# Variants of an antibody Fv designed against CcmA

The target was CcmA from Saccharospirillaceae, the ATPase component of an ABC transporter involved in cytochrome c biogenesis.

Target sequence: MPELLKAADLFCERDERILFADLSFAVDQGEILHIQGANGAGKTTLLRRLVGLSWVVEGNVTWHAPVADGDALDGNRFWYLAHRPAVTLLQTPLENLAFAMALHNQVLAPEALWQALSTVGLRGYEDVPAHSLSAGQQRRVSLARLYLDLPEVRLWLLDEPFTALDASAVNQLEQRIVSFAEQGGTVIMTSHHGLHHAAVRPLHIGAPL

Starting Fv, numbered sequentially along each chain: VH: QVQLQESGPGLVKPSETLSLTCTVSGFPVDENKWHWVRQAPGKGLEWLGVIGPEGKTEYNTPFTSRLTISVDTSKNQFSLKLSSVTAADTAVYYCARQKSSDFDHWGQGTLVTVSS VL: EIVLTQSPDFQSVTPKEKVTITCRASQSVRHKLHWYQQKPDQSPKLLIKHGILLESGIPSRFSGSGSGTDFTLTINSLEAEDAATYYCQQSLEYPWTFGQGTKLEIK

A model of the two together, with the target as the first chain:
Amino acid sequence: MPELLKAADLFCERDERILFADLSFAVDQGEILHIQGANGAGKTTLLRRLVGLSWVVEGNVTWHAPVADGDALDGNRFWYLAHRPAVTLLQTPLENLAFAMALHNQVLAPEALWQALSTVGLRGYEDVPAHSLSAGQQRRVSLARLYLDLPEVRLWLLDEPFTALDASAVNQLEQRIVSFAEQGGTVIMTSHHGLHHAAVRPLHIGAPL
Amino acid sequence: QVQLQESGPGLVKPSETLSLTCTVSGFPVDENKWHWVRQAPGKGLEWLGVIGPEGKTEYNTPFTSRLTISVDTSKNQFSLKLSSVTAADTAVYYCARQKSSDFDHWGQGTLVTVSS
Amino acid sequence: EIVLTQSPDFQSVTPKEKVTITCRASQSVRHKLHWYQQKPDQSPKLLIKHGILLESGIPSRFSGSGSGTDFTLTINSLEAEDAATYYCQQSLEYPWTFGQGTKLEIK
Repeated sequence: MPELLKAADLFCERDERILFADLSFAVDQGEILHIQGANGAGKTTLLRRLVGLSWVVEGNVTWHAPVADGDALDGNRFWYLAHRPAVTLLQTPLENLAFAMALHNQVLAPEALWQALSTVGLRGYEDVPAHSLSAGQQRRVSLARLYLDLPEVRLWLLDEPFTALDASAVNQLEQRIVSFAEQGGTVIMTSHHGLHHAAVRPLHIGAPL
Repeated sequence: QVQLQESGPGLVKPSETLSLTCTVSGFPVDENKWHWVRQAPGKGLEWLGVIGPEGKTEYNTPFTSRLTISVDTSKNQFSLKLSSVTAADTAVYYCARQKSSDFDHWGQGTLVTVSS
Repeated sequence: EIVLTQSPDFQSVTPKEKVTITCRASQSVRHKLHWYQQKPDQSPKLLIKHGILLESGIPSRFSGSGSGTDFTLTINSLEAEDAATYYCQQSLEYPWTFGQGTKLEIK
């Protein structure tokens, strides 16, 4: 599979403590990169550097077609789900999902949006403002986009996506991640939860000491 | 695996231009930052400058008017030109690869003598 | 420009002894400090990167410590082959600079 990402000689320091150094890796299309390490090892910082939202991490990051737009990621080609979900609390789950689609210049039938919300366990809550939902339900509003069929989206960058999910939701999300990769999608994720699949490639950061 | 080799004339006349080439093998020259460092006989190391992937350069302050660093991707080489040389420019010249911010690979060095 | 001052300038040492070399920066360089060994008629060789990280292939008798302004290179049990000049180098800001060097000789 063609290379999608090359990271070379990454270095990160925080509060005069080295989080990682000499970190080099590549990701091919269709792979699932599982970034592993202790809390505070710099997993979220690394992911934000790969997205282009943080430049605290030194070193070179190169993206390739089909997700690249010149030197950067193409905003229409990837989902980034941060550890704290960006959910608009005054909007309903349906409005949140429709807004995310609009930002990616995508148009889907309303039934597809309803089905994605049902899939993540928000049946009956489609028209309830997100501020009325539990924290777990709000996370599921953010995750619903992963269950849409969007051929233009070829990359998922997921920061702790399993947090606050029960066992059945974890299993469901695992299967969705695997299915996306089997269809040629690429996933880069942080997680304390292990994935058991042939496409998973671990990347450990932080000194094992 | 990565190897650097300096080449160029070992003798340069005063007021002329010192010109050296570093040939890189085992790594694409346009995918890293490359440095020149020199060492006068019996003296310490002196950083001269750097060239990056898009041809961006930084030069040590005393050399900004005399130093040019360039890259030739077709030959996988980068070069140094130092104009208006004097005896004070007599030194061993090294090329080096920047990894993170350390120099992990160095050329063997080439002595350049400035003499009439 | 950041000045790096090494100490001592010169030291004559007995094999198997512990050797300590210091590097003081004129301002904090965080962990942007690297150590090199240069044997006579050879190019410099990276020993320690980012103040504390041992380069691959370097013997474990070499170690580095410090951050900010005060850095130390330690050789725990000196070998005859360690006779060389040692330099620290900062990479926090341009121009990048080296210490003046510390020459170690074997008695």

All structures and binding effects described here, however plausible, were computed rather than measured.

## Round 1: light K32W

If light K32W was made, binding was predicted to be far poorer than for the starting design. Light Lys32, in CDR-L1, had formed a salt bridge with target Glu58. The tryptophan variant could not be placed reliably on the target, so lost charge and added bulk were only plausible causes. The starting design remained the running best.

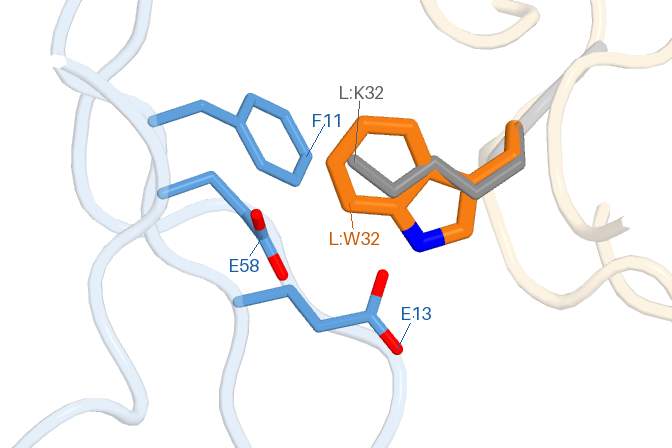
Light K32W beside target Phe11, Glu13 and Glu58, with the old side chain gray, the new one orange and target residues blue. These views use one predicted model apiece and draw its polar contacts as dashes; only those that persist from model to model count as bonds in the text.

## Round 2: light H31F

Light H31F amounted to a predicted improvement and became the running best. In CDR-L1, light His31 had hydrogen-bonded to target Glu13 and rested against Glu13, Glu16 and Ile18. Phenylalanine lost the hydrogen bonding in this model but extended the packing to target Arg17. Broader nonpolar contact apparently outweighed the polar loss.

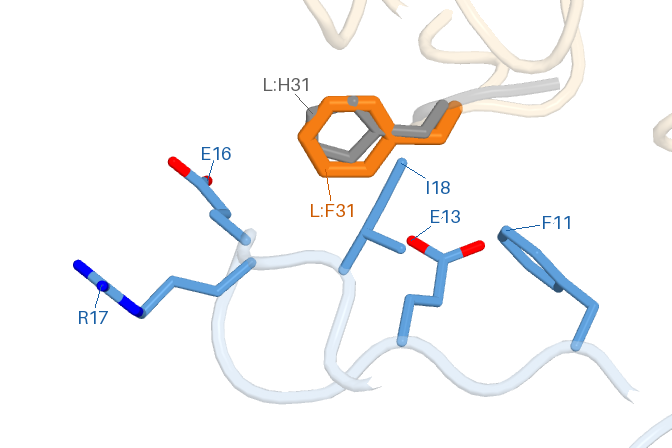
Light H31F with target Phe11, Glu13, Glu16, Arg17 and Ile18.

## Round 3: light F31W

With light F31W, the modelled hold on the target loosened sharply. Light Phe31 had fitted against target Glu13, Glu16, Arg17 and Ile18, whereas tryptophan gave no dependable complex. The site may have had room for a single ring but not a fused pair. Phenylalanine was kept.

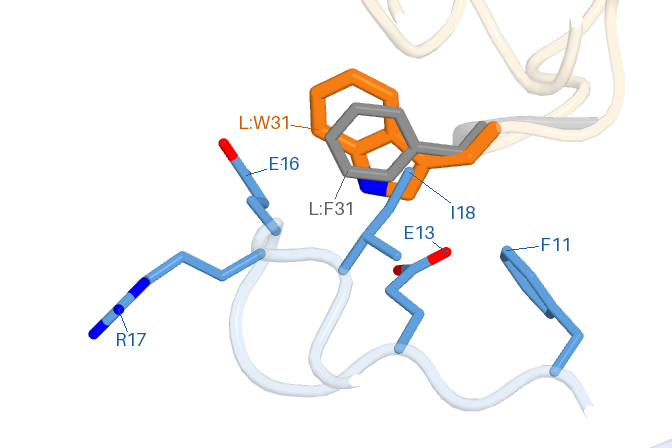
Light F31W with target Phe11, Glu13, Glu16, Arg17 and Ile18.

## Round 4: light L53W

The computed verdict on light L53W was a large loss. Light Leu53, in CDR-L2, had made hydrophobic contact with target Ile18. Tryptophan left the binding mode uncertain, perhaps because it was too bulky for that spot, and was not retained.

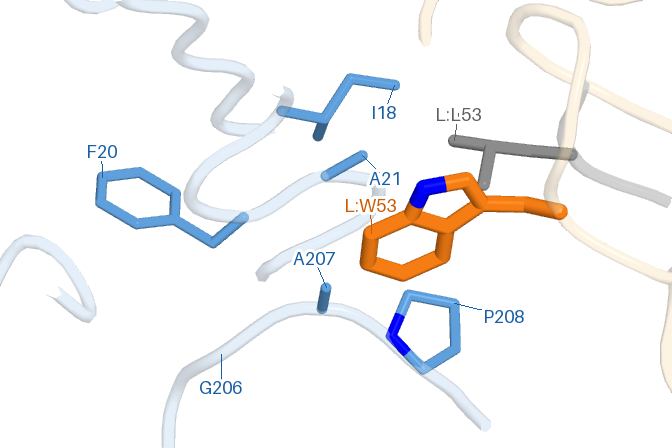
Light L53W near target Ile18, Phe20, Ala21 and Pro208.

## Round 5: light H50M

In the light H50M mutant, predicted binding was roughly preserved. Histidine and methionine at this CDR-L2 position both lay against target Phe11, suggesting that the contact did not require a ring. The running best kept histidine.

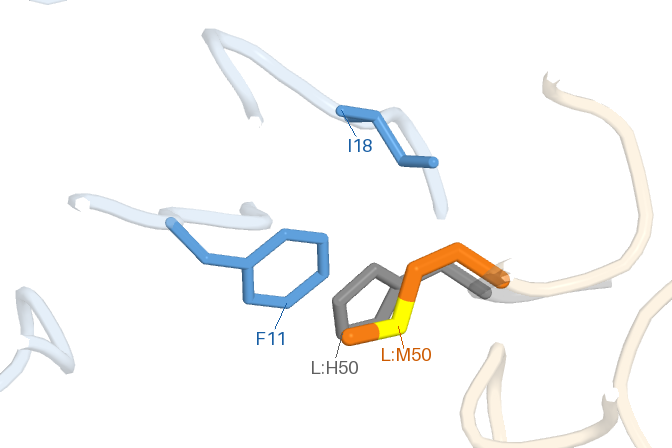
Light H50M with target Phe11 and Ile18.

## Round 6: light L53Q

The variant light L53Q was predicted to be strongly destabilizing for binding. Glutamine replaced the leucine that had covered target Ile18, and no trustworthy arrangement of the complex emerged. As the side chains are similar in size, a polar amide facing a hydrophobic residue was the likelier problem. Leucine stayed.

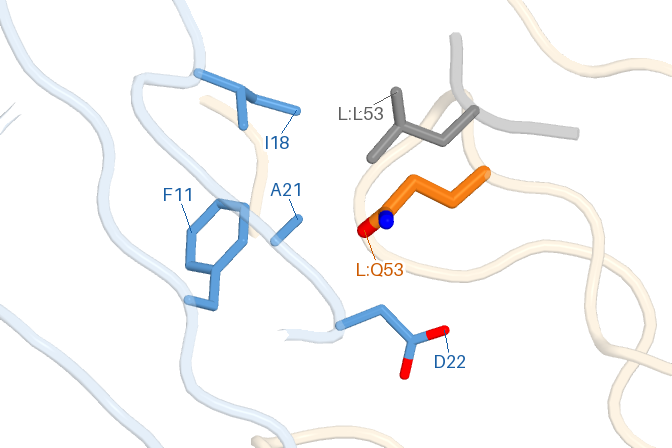
Light L53Q with target Phe11, Ile18, Ala21 and Asp22.

## Round 7: heavy E54G

When heavy E54G was made, binding was expected to be better, and the edit joined light H31F in the running best. Heavy Glu54, in CDR-H2, had held a negative charge close to target Asp71, which glycine only grazed. Elsewhere, heavy Asn32 gained a hydrogen bond to target Asn60, heavy Arg97 a salt bridge with target Asp9, and heavy Ser101 a hydrogen bond to target Glu58. Relief of the repulsion probably let the heavy chain settle against the target.

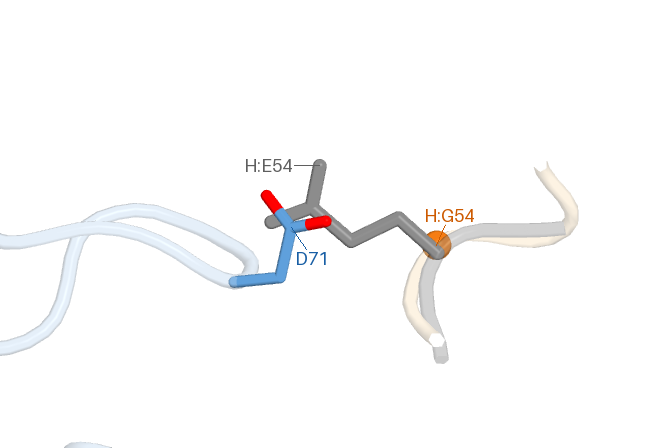
Heavy E54G near target Asp71, with the old binder laid onto the new pose.

## Round 8: heavy K99R

Heavy K99R represented a predicted setback. Heavy Lys99, in CDR-H3, had leaned on target Asp9 and formed a salt bridge with target Asp22. Arginine kept the packing but lost the bridge, implying that the placement of the charge mattered as well as its sign. Lysine was retained.

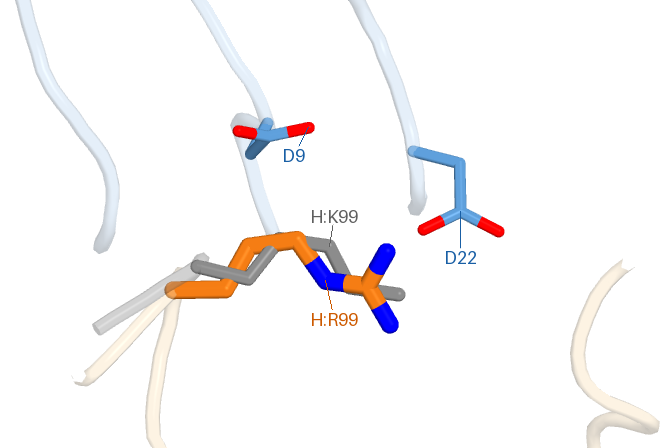
Heavy K99R with target Asp9 and Asp22.

## Round 9: heavy S100T

With heavy S100T, the predicted grip on the target weakened. Heavy Ser100, in CDR-H3, had only brushed target Asp9, Phe11, Glu58 and Gly59. Threonine packed against target Phe11, but the bonds gained in round 7 disappeared, and light Glu55 came close to the like-charged target Asp22. The extra methyl group seemed to shift the interface, and the edit was dropped.

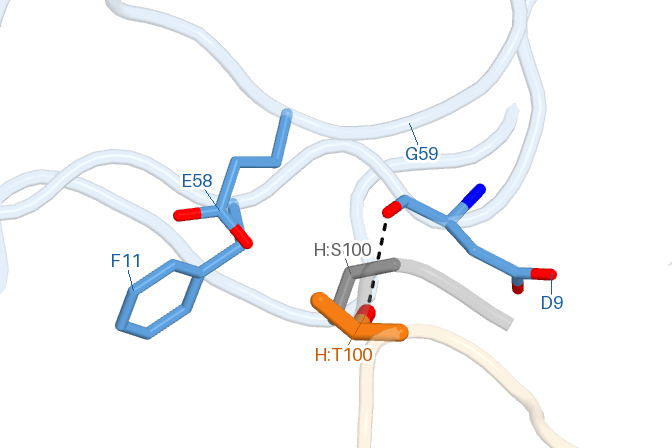
Heavy S100T with target Asp9, Phe11, Glu58 and Gly59.

## Round 10: light L53I

For light L53I, the computed verdict was neutral. Isoleucine met target Ile18 as leucine had. Taken with the tryptophan and glutamine variants, this pointed to a preference for a medium-sized aliphatic side chain. The running best was unchanged.

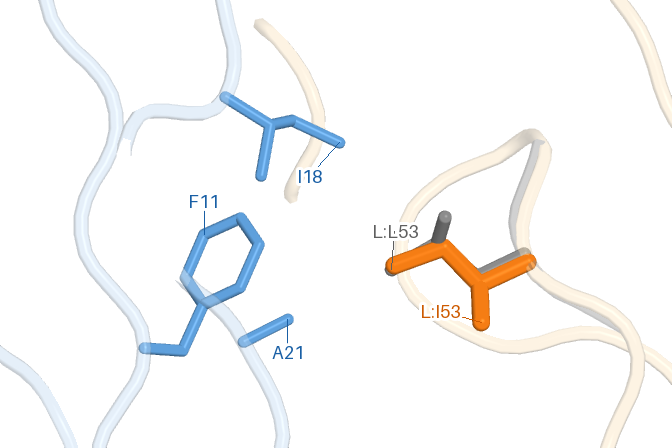
Light L53I with target Phe11, Ile18 and Ala21.

## Round 11: heavy N32S

The heavy N32S mutant showed diminished binding in the model. Heavy Asn32, in CDR-H1, had hydrogen-bonded to target Asn60. Serine made no lasting contact with the target, presumably because it was too short to reach, and asparagine was kept.

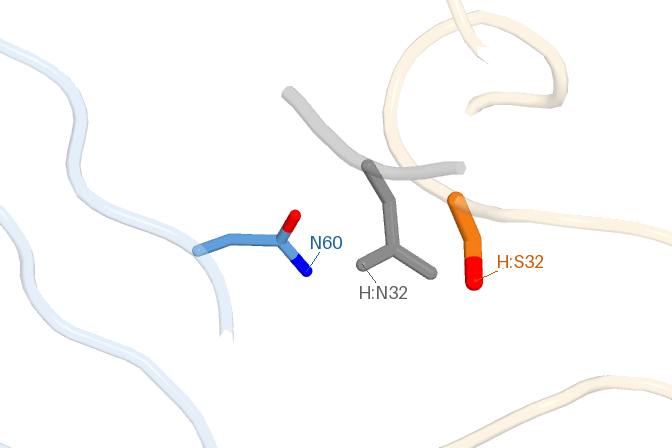
Heavy N32S with target Asn60.

## Round 12: heavy S100R

The change heavy S100R was computed to destabilize binding severely. Where serine had made only glancing contact, arginine pressed against target Phe11 and Glu58 and formed a salt bridge with the latter. However, heavy Lys99 switched its salt bridge from target Asp22 to Asp9, heavy Arg97 lost its bridge to target Asp9, and heavy Asn32 lost its bond to target Asn60. Light Glu55 again approached target Asp22. As with threonine, local gains appeared to cost the surrounding network, and serine stayed.

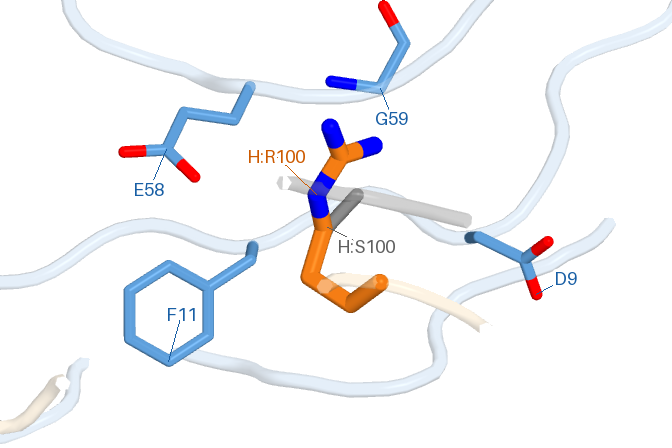
Heavy S100R with target Asp9, Phe11, Glu58 and Gly59.

## Round 13: heavy K99Y

If heavy K99Y was introduced, binding was expected to be much poorer. Tyrosine lacks the charge with which heavy Lys99 had paired with target Asp22, although the complex was too uncertain to confirm that explanation. The edit was not carried forward.

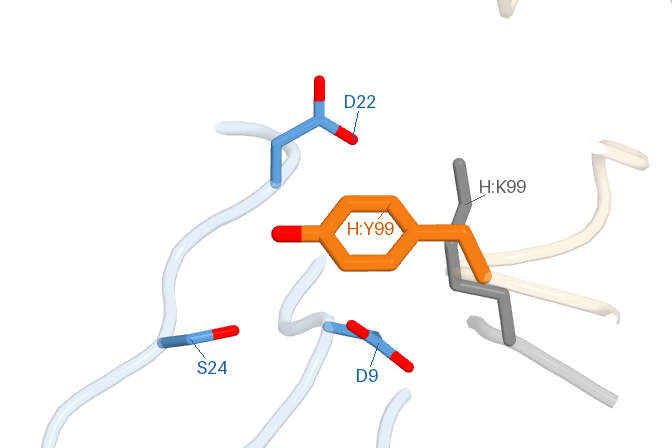
Heavy K99Y with target Asp9, Asp22 and Ser24.

## Round 14: light R30K

Light R30K came out as a major predicted setback. Light Arg30, in CDR-L1, had both packed against target Glu13 and formed a salt bridge with it, but lysine kept only the packing. The heavy-chain bonds from round 7 were also lost, so the longer reach of arginine may have helped to orient the whole Fv. Arginine was retained.

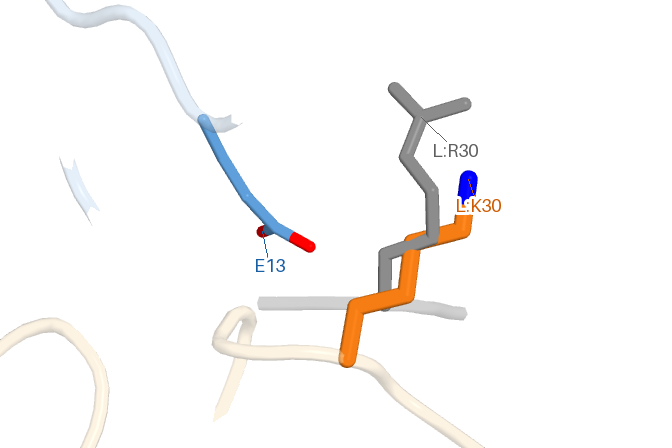
Light R30K with target Glu13.

## Round 15: light K32R

With light K32R, the modelled hold on the target tightened, and the variant became the running best. By this stage, light Lys32 had formed salt bridges with target Glu13 and Glu58 and lain against Glu58. Arginine preserved these contacts, added packing against target Phe11 and Glu13, and hydrogen-bonded to the backbone of target Val56. Its broad, flat guanidinium group probably suited a site that combined acidic side chains with an aromatic ring.

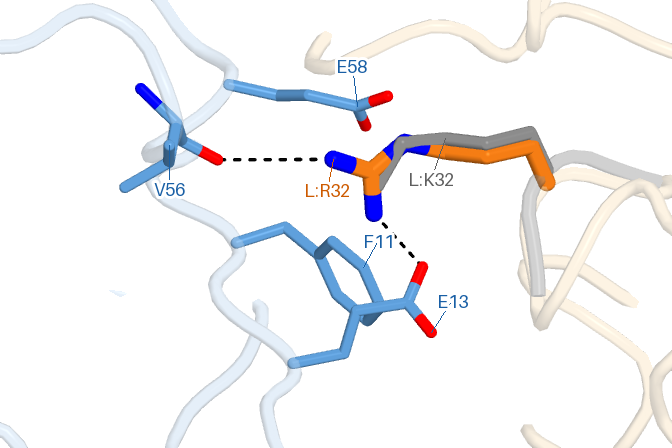
Light K32R with target Phe11, Glu13, Val56 and Glu58.

## Light H31F, heavy E54G and light K32R combined

The best design overall carried light H31F, heavy E54G and light K32R. It was predicted to bind far better than the starting design, with moderate confidence in the modelled interface.

Final Fv: VH: QVQLQESGPGLVKPSETLSLTCTVSGFPVDENKWHWVRQAPGKGLEWLGVIGPGGKTEYNTPFTSRLTISVDTSKNQFSLKLSSVTAADTAVYYCARQKSSDFDHWGQGTLVTVSS VL: EIVLTQSPDFQSVTPKEKVTITCRASQSVRFRLHWYQQKPDQSPKLLIKHGILLESGIPSRFSGSGSGTDFTLTINSLEAEDAATYYCQQSLEYPWTFGQGTKLEIK

In this model, heavy Glu31 formed a salt bridge with target Lys6 and rested on target Thr62. The backbones of heavy Gly54 and light Phe31 hydrogen-bonded to target Asp71 and Glu13, respectively, and light His50 hydrogen-bonded to target Glu58. Light Arg30 still touched target Glu13, though without its earlier salt bridge.

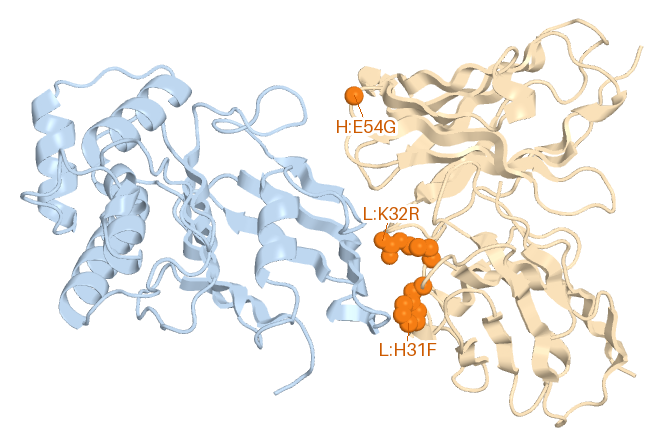
The whole final complex, with the target pale blue, the binder pale orange and side chains that differ from the start as orange spheres.

## What the predictions favored against CcmA

The predictions favored well-placed positive charges against this largely acidic surface: arginine at light 32 for target Glu13 and Glu58, and lysine at heavy 99 for target Asp22. Heavy Arg97 and light Lys49, neither of which was varied, paired with target Asp9 and Asp22, respectively. Arginine was also preferred at light 30, so the choice between lysine and arginine depended on the position.

Around target Ile18, the models favored phenylalanine at light 31 and leucine or isoleucine at light 53, while target Phe11 accepted histidine or methionine at light 50. The heavy chain fared best with asparagine at 32 to reach target Asn60, glycine at 54 and a small serine at 100.

Disfavored choices were an acidic side chain near target Asp71, tryptophan at light 31, 32 or 53, glutamine at light 53, tyrosine at heavy 99, and larger residues at heavy 100 that gained local contact at the expense of the wider polar network.